The target was a DUF2853 family protein from Robiginitomaculaceae.

Target sequence: MAKTREYDADADNATVTKVEKYLGGSLANKDAKYVSCSDETELDTIVKGFMKKKLGVDDKDAALEKVKAVCTTMKPTRMKNRVTFYYLLAKNEGKLGEF

Starting minibinder sequence: SNNANGGPVTPLERRAARLFMVRWGRRIDRTQRRLGRLVTDKELLKIRRAVIRETARRYGITAAQLARAIDEVFSEDEQNAMVDEVFARFQ

Backbone model:
């Protein structure tokens, strides 16, 4: 929660929690807590899953560009919290209300 | 914040978390010297996972228990600051 507000001061706890619960199955493994922007396989998984299936971004190249934009936004933070990362993806697509 | 089991981090778990931070920093440093370059964030997190497993085993706790303890003892900012210091020493 506090980390998400460093990148979006208007983030509320209920919305962040809904994003966290949506991600729950993929976070069952503690190794899934952080996103690695240098891991092309991980970014492709985000593109094919969350971006396409939840956020409706069907164009793979456009989705990857949006994922990489969050990598840039979070560049000051080396260990990028996955809940924060996905929150920002949804925010940038105007889809925070769909959780 | 408390762990998923609703209890505070134990003294044993706090000790393991502190040892984890020392070991992770040392492993990053050794790896960068061996490679002749900074590690990538993928490599950084792979090293983190390995050191968590090793340290948890040493203390007789699960990797999940240690992962929770690390975040209770050290904020994400503190963890990132340690990594930044290790990277700065390499360059």
């Amino acid at each position: 929660m506090a980390k998400t507000r460093e990148y979006d001061a208007d983030a509320d706890n209920a919305t962040v929690t809904k994003v966290e619960k949506y991600l729950g199955g993929s976070l069952a493994n503690k190794d899934a807590k952080y996103v690695s922007c240098s891991d092309e396989t991980e970014l492709d998984t985000i593109v094919k899953g969350f971006m396409k299936k939840k956020l409706g971004v069907d164009d793979k190249d456009a989705a990857l560009e949006k994922v990489k934009a969050v990598c840039t936004t979070m560049k000051p933070t080396r260990m990028k919290n996955r809940v924060t990362f996905y929150y920002l993806l949804a925010k940038n697509e105007g889809k925070l209300g769909e959780f | 914040s408390n762990n998923a089991n609703g209890g505070p981090v134990t003294p044993l778990e706090r000790r393991a978390a502190r040892l984890f931070m020392v070991r992770w920093g040392r492993r990053i440093d050794r790896t960068q010297r061996r490679l002749g370059r900074l590690v990538t964030d993928k490599e950084l997190l792979k090293i983190r996972r390995a050191v968590i497993r090793e340290t948890a085993r040493r203390y007789g706790i699960t990797a999940a228990q240690l992962a929770r303890a690390i975040d209770e003892v050290f904020s994400e900012d503190e963890q990132n600051a340690m990594v930044d210091e290790v990277f700065a020493r390499f360059q």

All structures and binding effects described here were computed, and none was measured.

The first step, L66A, was predicted to be neutral. Neither leucine nor alanine at this position in binder helix 3 made a lasting contact with the target, so the interface had little to lose. The starting design was kept.

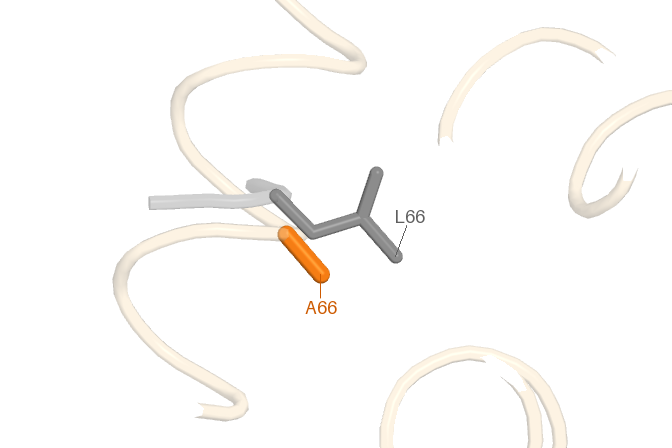
L66A, with no target residue near enough to draw; close-ups show the old side chain in gray, the new one in orange and target residues in blue. In every panel, a dashed line is a polar contact in that particular model; a bond that most other predictions lack is treated as absent in the text.

D77E, in helix 4, left computed binding about the same. The aspartate had formed a salt bridge with target K3 while lying near the like charge of target E6. The longer glutamate lost the bridge and stayed near E6, suggesting that this bridge contributed little. The substitution was not retained.

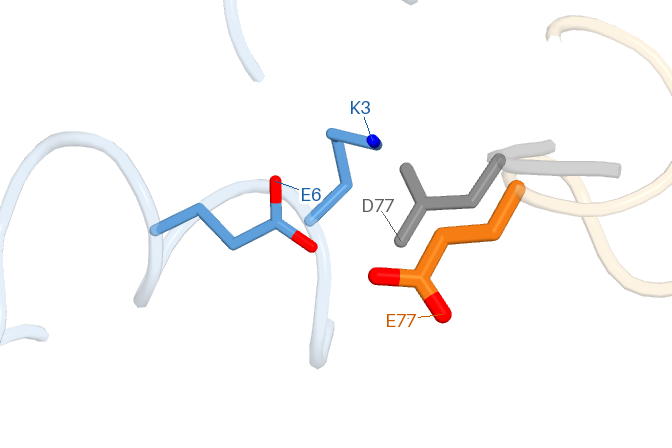
D77E with target K3 and E6.

With A64W+E76T+D77H, the modelled interface deteriorated. The tryptophan in helix 3 packed against target K30, which alanine had only grazed. In helix 4, however, threonine lost the hydrogen bond from E76 to target N81, and histidine lost the salt bridge to target K3. Binder D41 also gave up its contacts with target S36 and the C37 backbone while pairing with target K80. Removing two acids beside a lysine-bearing surface may have hurt, but the substitutions were not separated.

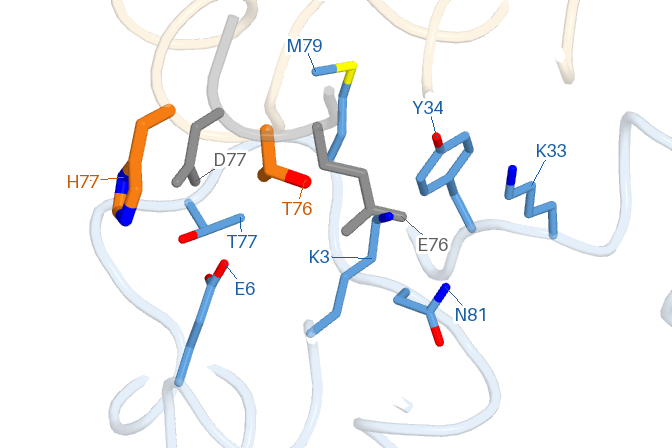
E76T and D77H with target K3, E6, K33 and N81 among the surrounding residues.

Q32M+Q79S+E85A was predicted to stabilize the complex and became the best design so far. Binder positions 32, in helix 1, and 85, in helix 4, had no persistent target contact before or after. At position 79, also in helix 4, glutamine had packed against target M79, whereas serine hardly reached it. In helix 2, binder L44 now packed against target R78 and M79, and binder R48 against target Y34, although binder V83 lost its contact with R78. The smaller serine may have let helix 2 settle closer, but the gain belonged to the three substitutions together.

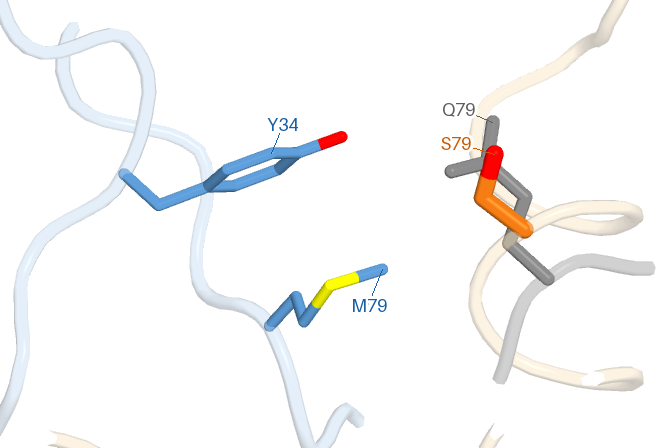
Q79S with target Y34 and M79.

V22A made no appreciable difference in silico and was not carried forward. This helix 1 position stayed out of steady contact with the target in both forms. Binder V83 lost its packing against target M79, at no evident cost.

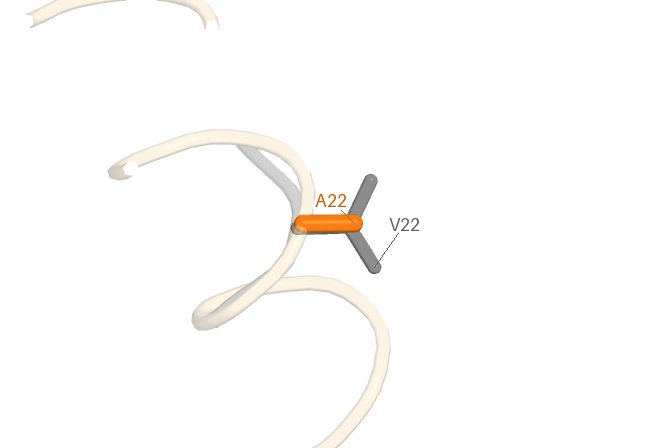
V22A, with no target residue close enough to be shown.

Computed binding fell sharply with K42N+N80S+V83K. In helix 2, K42 had formed a salt bridge with target D39 and hydrogen-bonded through its backbone to target S36 and S38. In helix 4, N80 had hydrogen-bonded to the backbone of target R78 and M79, and both N80 and V83 had packed against M79. The variant could not be placed reliably on the target, so its contacts were unknown. Shortening residue 80 and introducing a positive charge near target R78 were both possible causes.

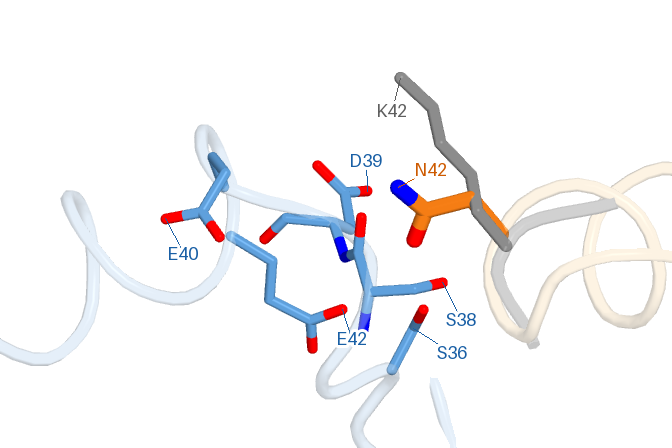
K42N, with the variant overlaid on the earlier design's pose, near target S36, S38 and D39.

S1P+T40Y+N80L was predicted to be strongly deleterious. Proline at the binder's N terminus lost a faint contact with target E20, and tyrosine at loop position 40 only brushed target S38, P76 and T77. Leucine at position 80 packed against target K3 and M79 but, lacking an amide, could not hydrogen-bond to the target backbone as asparagine had. The binder's K42 salt bridge and some packing by L45 and R48 also disappeared. The lost backbone bonds were a plausible cause, though not an isolated one.

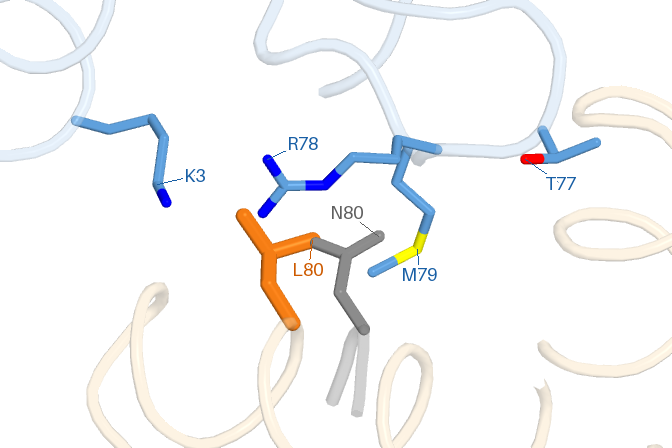
N80L with target K3, T77, R78 and M79.

D84G, in helix 4, greatly underperformed the best design so far in silico. Aspartate had formed a salt bridge with target R78, and glycine offered nothing in its place. Packing by binder D41, L44 and V83 was lost too. The acid probably held R78 in position for its neighbours, and the flexible glycine may also have weakened the helix.

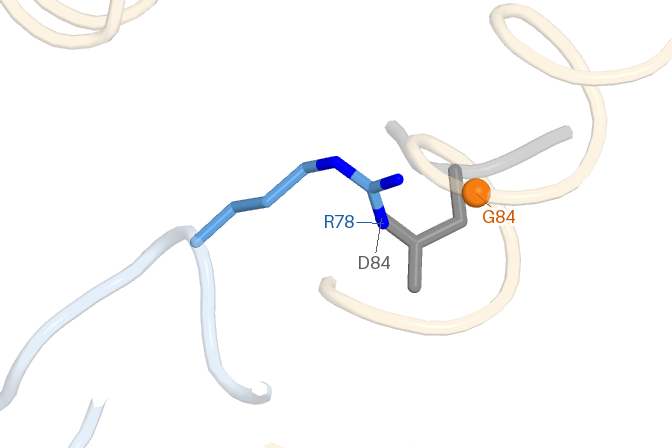
D84G with target R78.

K42R+E76P+D77E was predicted to destabilize the complex severely, and no trustworthy binding pose emerged. Binder K42 had paired with target D39, and binder D77 with target K3. Binder E76 had by now a salt bridge to target K33 as well as its hydrogen bond to N81. Arginine preserved the charge at position 42, and D77E had been neutral in the starting design. Suspicion therefore fell on the proline, which removed an acid and can distort a helix.

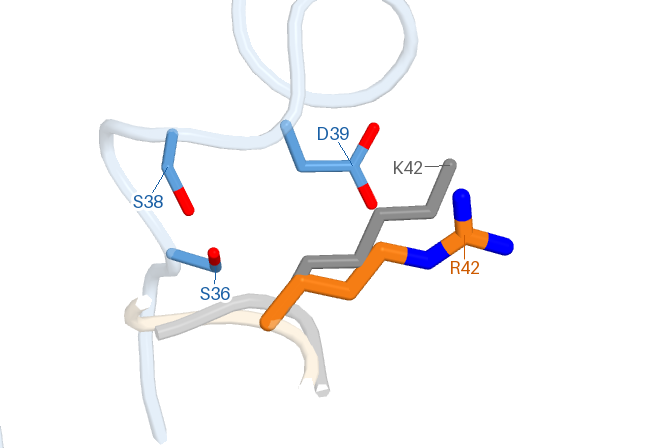
K42R with target S36, S38 and D39.

The modelled interface also deteriorated badly with D41S+E76M+F87Y. Binder D41 had rested against target S36 and S38, E76 had engaged target K33 and N81, and F87 in helix 4 had packed against target R78. The variant's placement was too uncertain to read new contacts from it. Two acids were removed and a hydroxyl was added to the ring, but their separate effects could not be told apart.

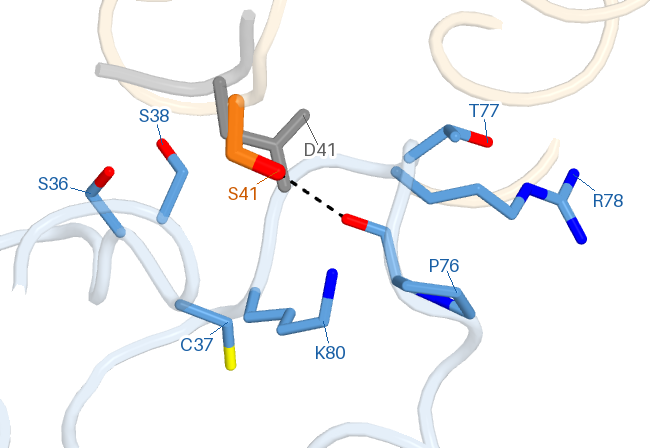
D41S with nearby target residues including S36, S38, R78 and K80.

Computed binding went down with D71E in helix 3. Both acids packed against target K33 and formed a salt bridge with it, so the contacts did not explain the decline. The shorter aspartate may simply have made the same pairing with less strain.

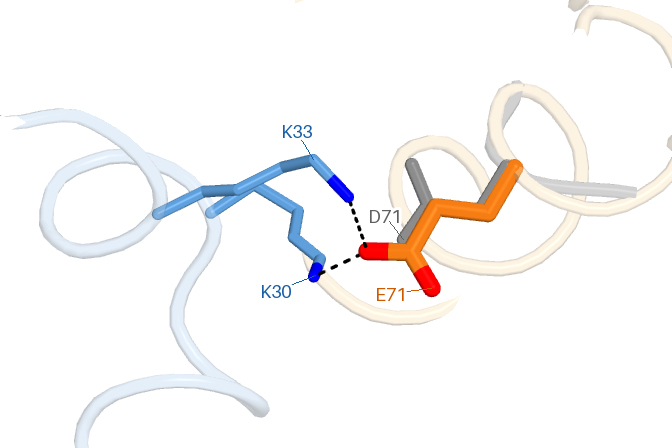
D71E with target K30 and K33.

W24F, in helix 1, outperformed the best design so far by a wide margin in silico and took its place. Phenylalanine packed against target M79, as tryptophan had, and binder K42 lost its salt bridge with target D39. These contacts did not account for the gain. Aromatic rings pair well with methionine, and the smaller, wholly nonpolar ring may have fitted better between M79 and the surrounding binder helices.

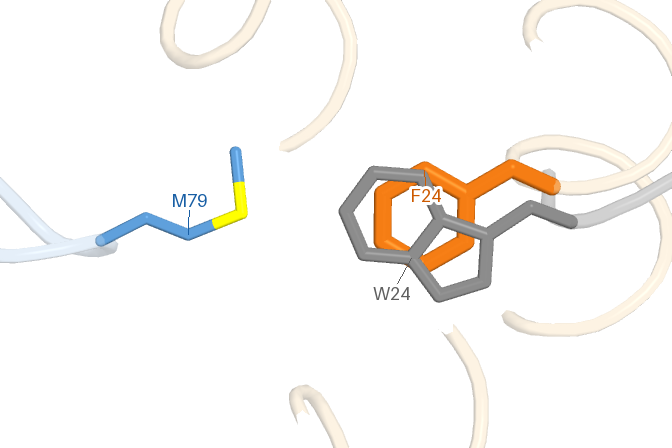
W24F with target M79.

D84E was predicted to be deleterious. Glutamate kept the salt bridge with target R78, and binder R49 gained packing against target D31, so no lost contact explained the result. Taken with D84G, it suggested that this site depended on the reach of aspartate as well as its charge.

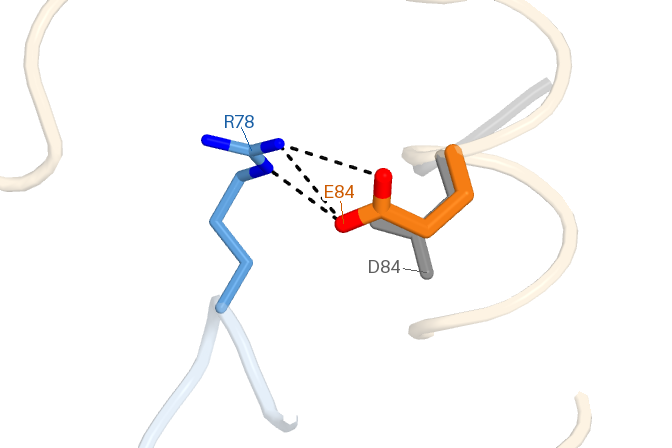
D84E with target R78.

With D71L, the modelled interface deteriorated. Leucine packed against target K33 but could not replace the aspartate's salt bridge. Since glutamate had also fallen short here, a short acid seemed the best partner for this lysine among those tried.

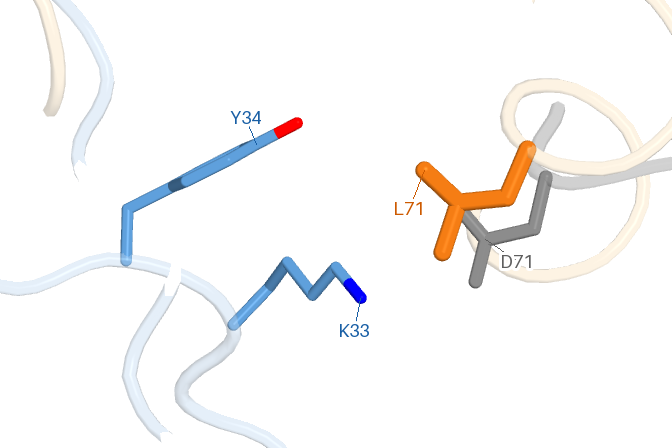
D71L with target K33 and Y34.

E76P caused a large drop in computed binding. The glutamate in helix 4 had packed against target K3, K33 and N81, with a salt bridge to K33 and a hydrogen bond to N81. Proline retained only a glancing contact with K3. Losing this network could also account for much of the earlier result with K42R+E76P+D77E.

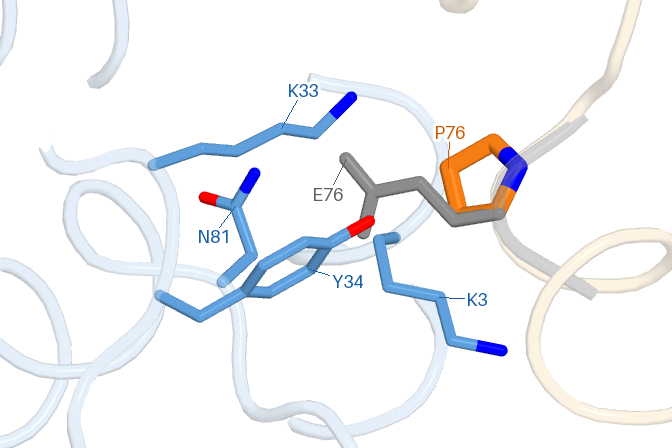
E76P with target K3, K33, Y34 and N81.

E76M underperformed in silico, though by less than the proline. Methionine preserved the packing against target K3, K33 and N81 but made neither the salt bridge nor the hydrogen bond. The comparison suggested that both the length of glutamate and its carboxylate contributed.

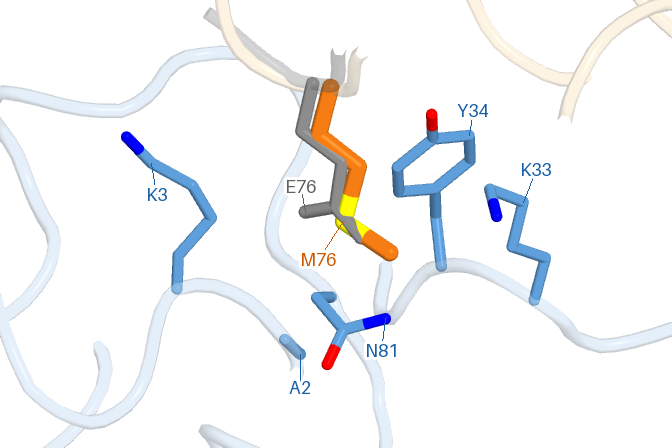
E76M with target K3, K33 and N81 among its neighbours.

L45V, in helix 2, was predicted to destabilize the complex. Leucine had packed against target Y34, S36 and M79, whereas the shorter valine scarcely reached the first two and lost M79. A new hydrogen bond from binder R49 to the backbone of target D31 did not compensate. This patch appeared to need the full reach of leucine.

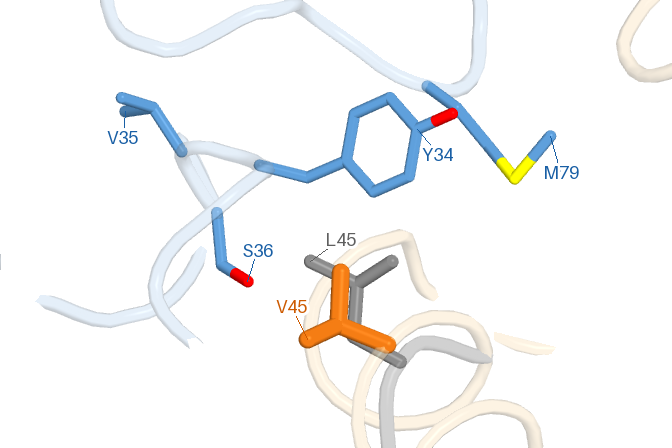
L45V with target Y34, V35, S36 and M79.

Computed binding went down steeply with S79Y. Where serine had made only slight contact with target M79, tyrosine packed against both it and target Y34. At the same time, binder F24 lost its packing on M79 and binder E76 its packing on target K33. The bulky ring probably crowded out more useful contacts, consistent with the earlier gain when serine replaced glutamine alongside other substitutions.

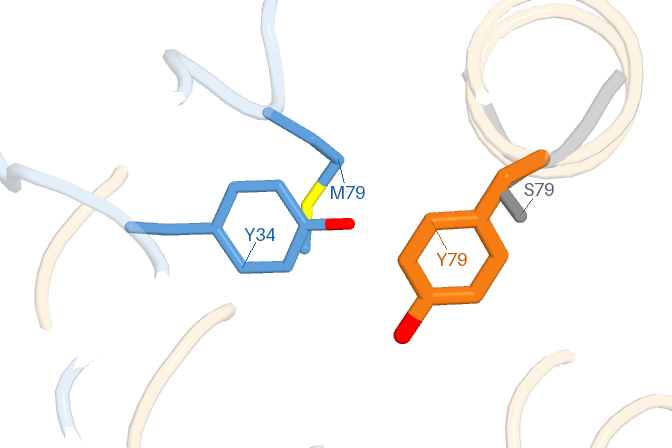
S79Y with target Y34 and M79.

K42S+N80S+F87S was predicted to be highly deleterious. Binder S42 kept the backbone hydrogen bonds to target S36 and S38, which need no particular side chain, but no longer packed against D39. Binder S80 lost the hydrogen bonds to the target backbone, and binder S87 hardly touched target R78. That arginine lost its salt bridge with binder D84 and paired with binder D41 instead. The support around R78 appeared to have given way, although no single substitution could be blamed.

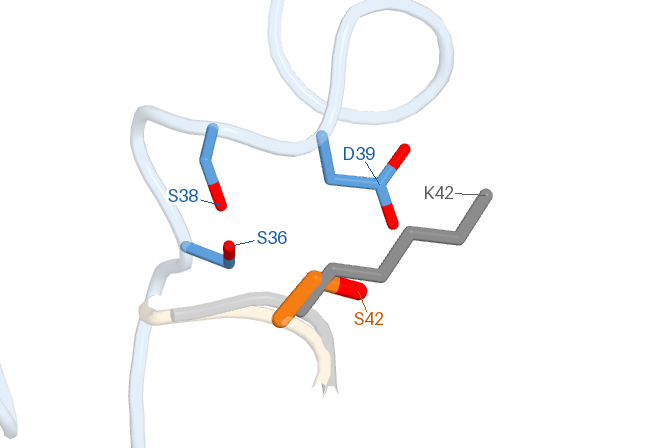
K42S with target S36, S38 and D39.

The best design overall carried W24F+Q32M+Q79S+E85A. It far outperformed the starting design in silico, and its interface was predicted with confidence.

Final sequence: SNNANGGPVTPLERRAARLFMVRFGRRIDRTMRRLGRLVTDKELLKIRRAVIRETARRYGITAAQLARAIDEVFSEDESNAMVDAVFARFQ

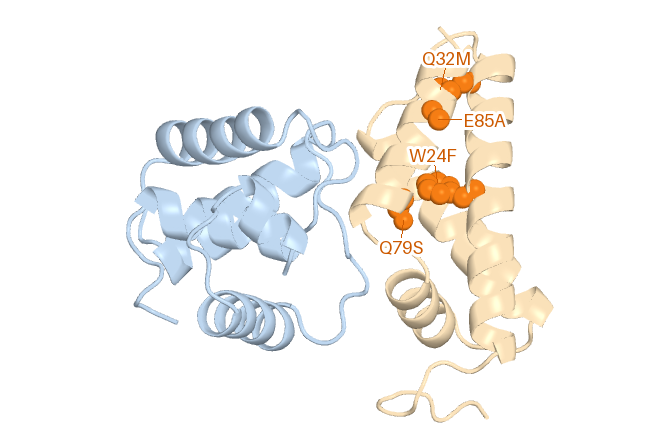
The final complex, with the target in pale blue, the binder in pale orange and side chains that differ from the start as orange spheres.

The predictions favored a snug, nonpolar fit around target M79 and Y34: phenylalanine over tryptophan at binder position 24, leucine over valine at 45, and a small residue at 79, with binder L44, R48 and V83 completing the packing. Around this patch they favored acids of the right length, namely aspartate at 84 for target R78, aspartate at 71 for target K33, and glutamate at 76 for K33 and N81.

Binder N80 bonded to the backbone of target R78 and M79, F87 packed against R78, and D41 and K42 met the target's S36 to D39 loop. These four looked worth preserving, although they were only changed in combinations. Positions 22 and 66 tolerated alanine, and 77 tolerated glutamate. The predictions argued most strongly against proline at 76, glycine at 84 and a bulky ring at 79, and also against lengthening either aspartate at 71 or 84 or replacing the acids at 71 and 76 with nonpolar side chains.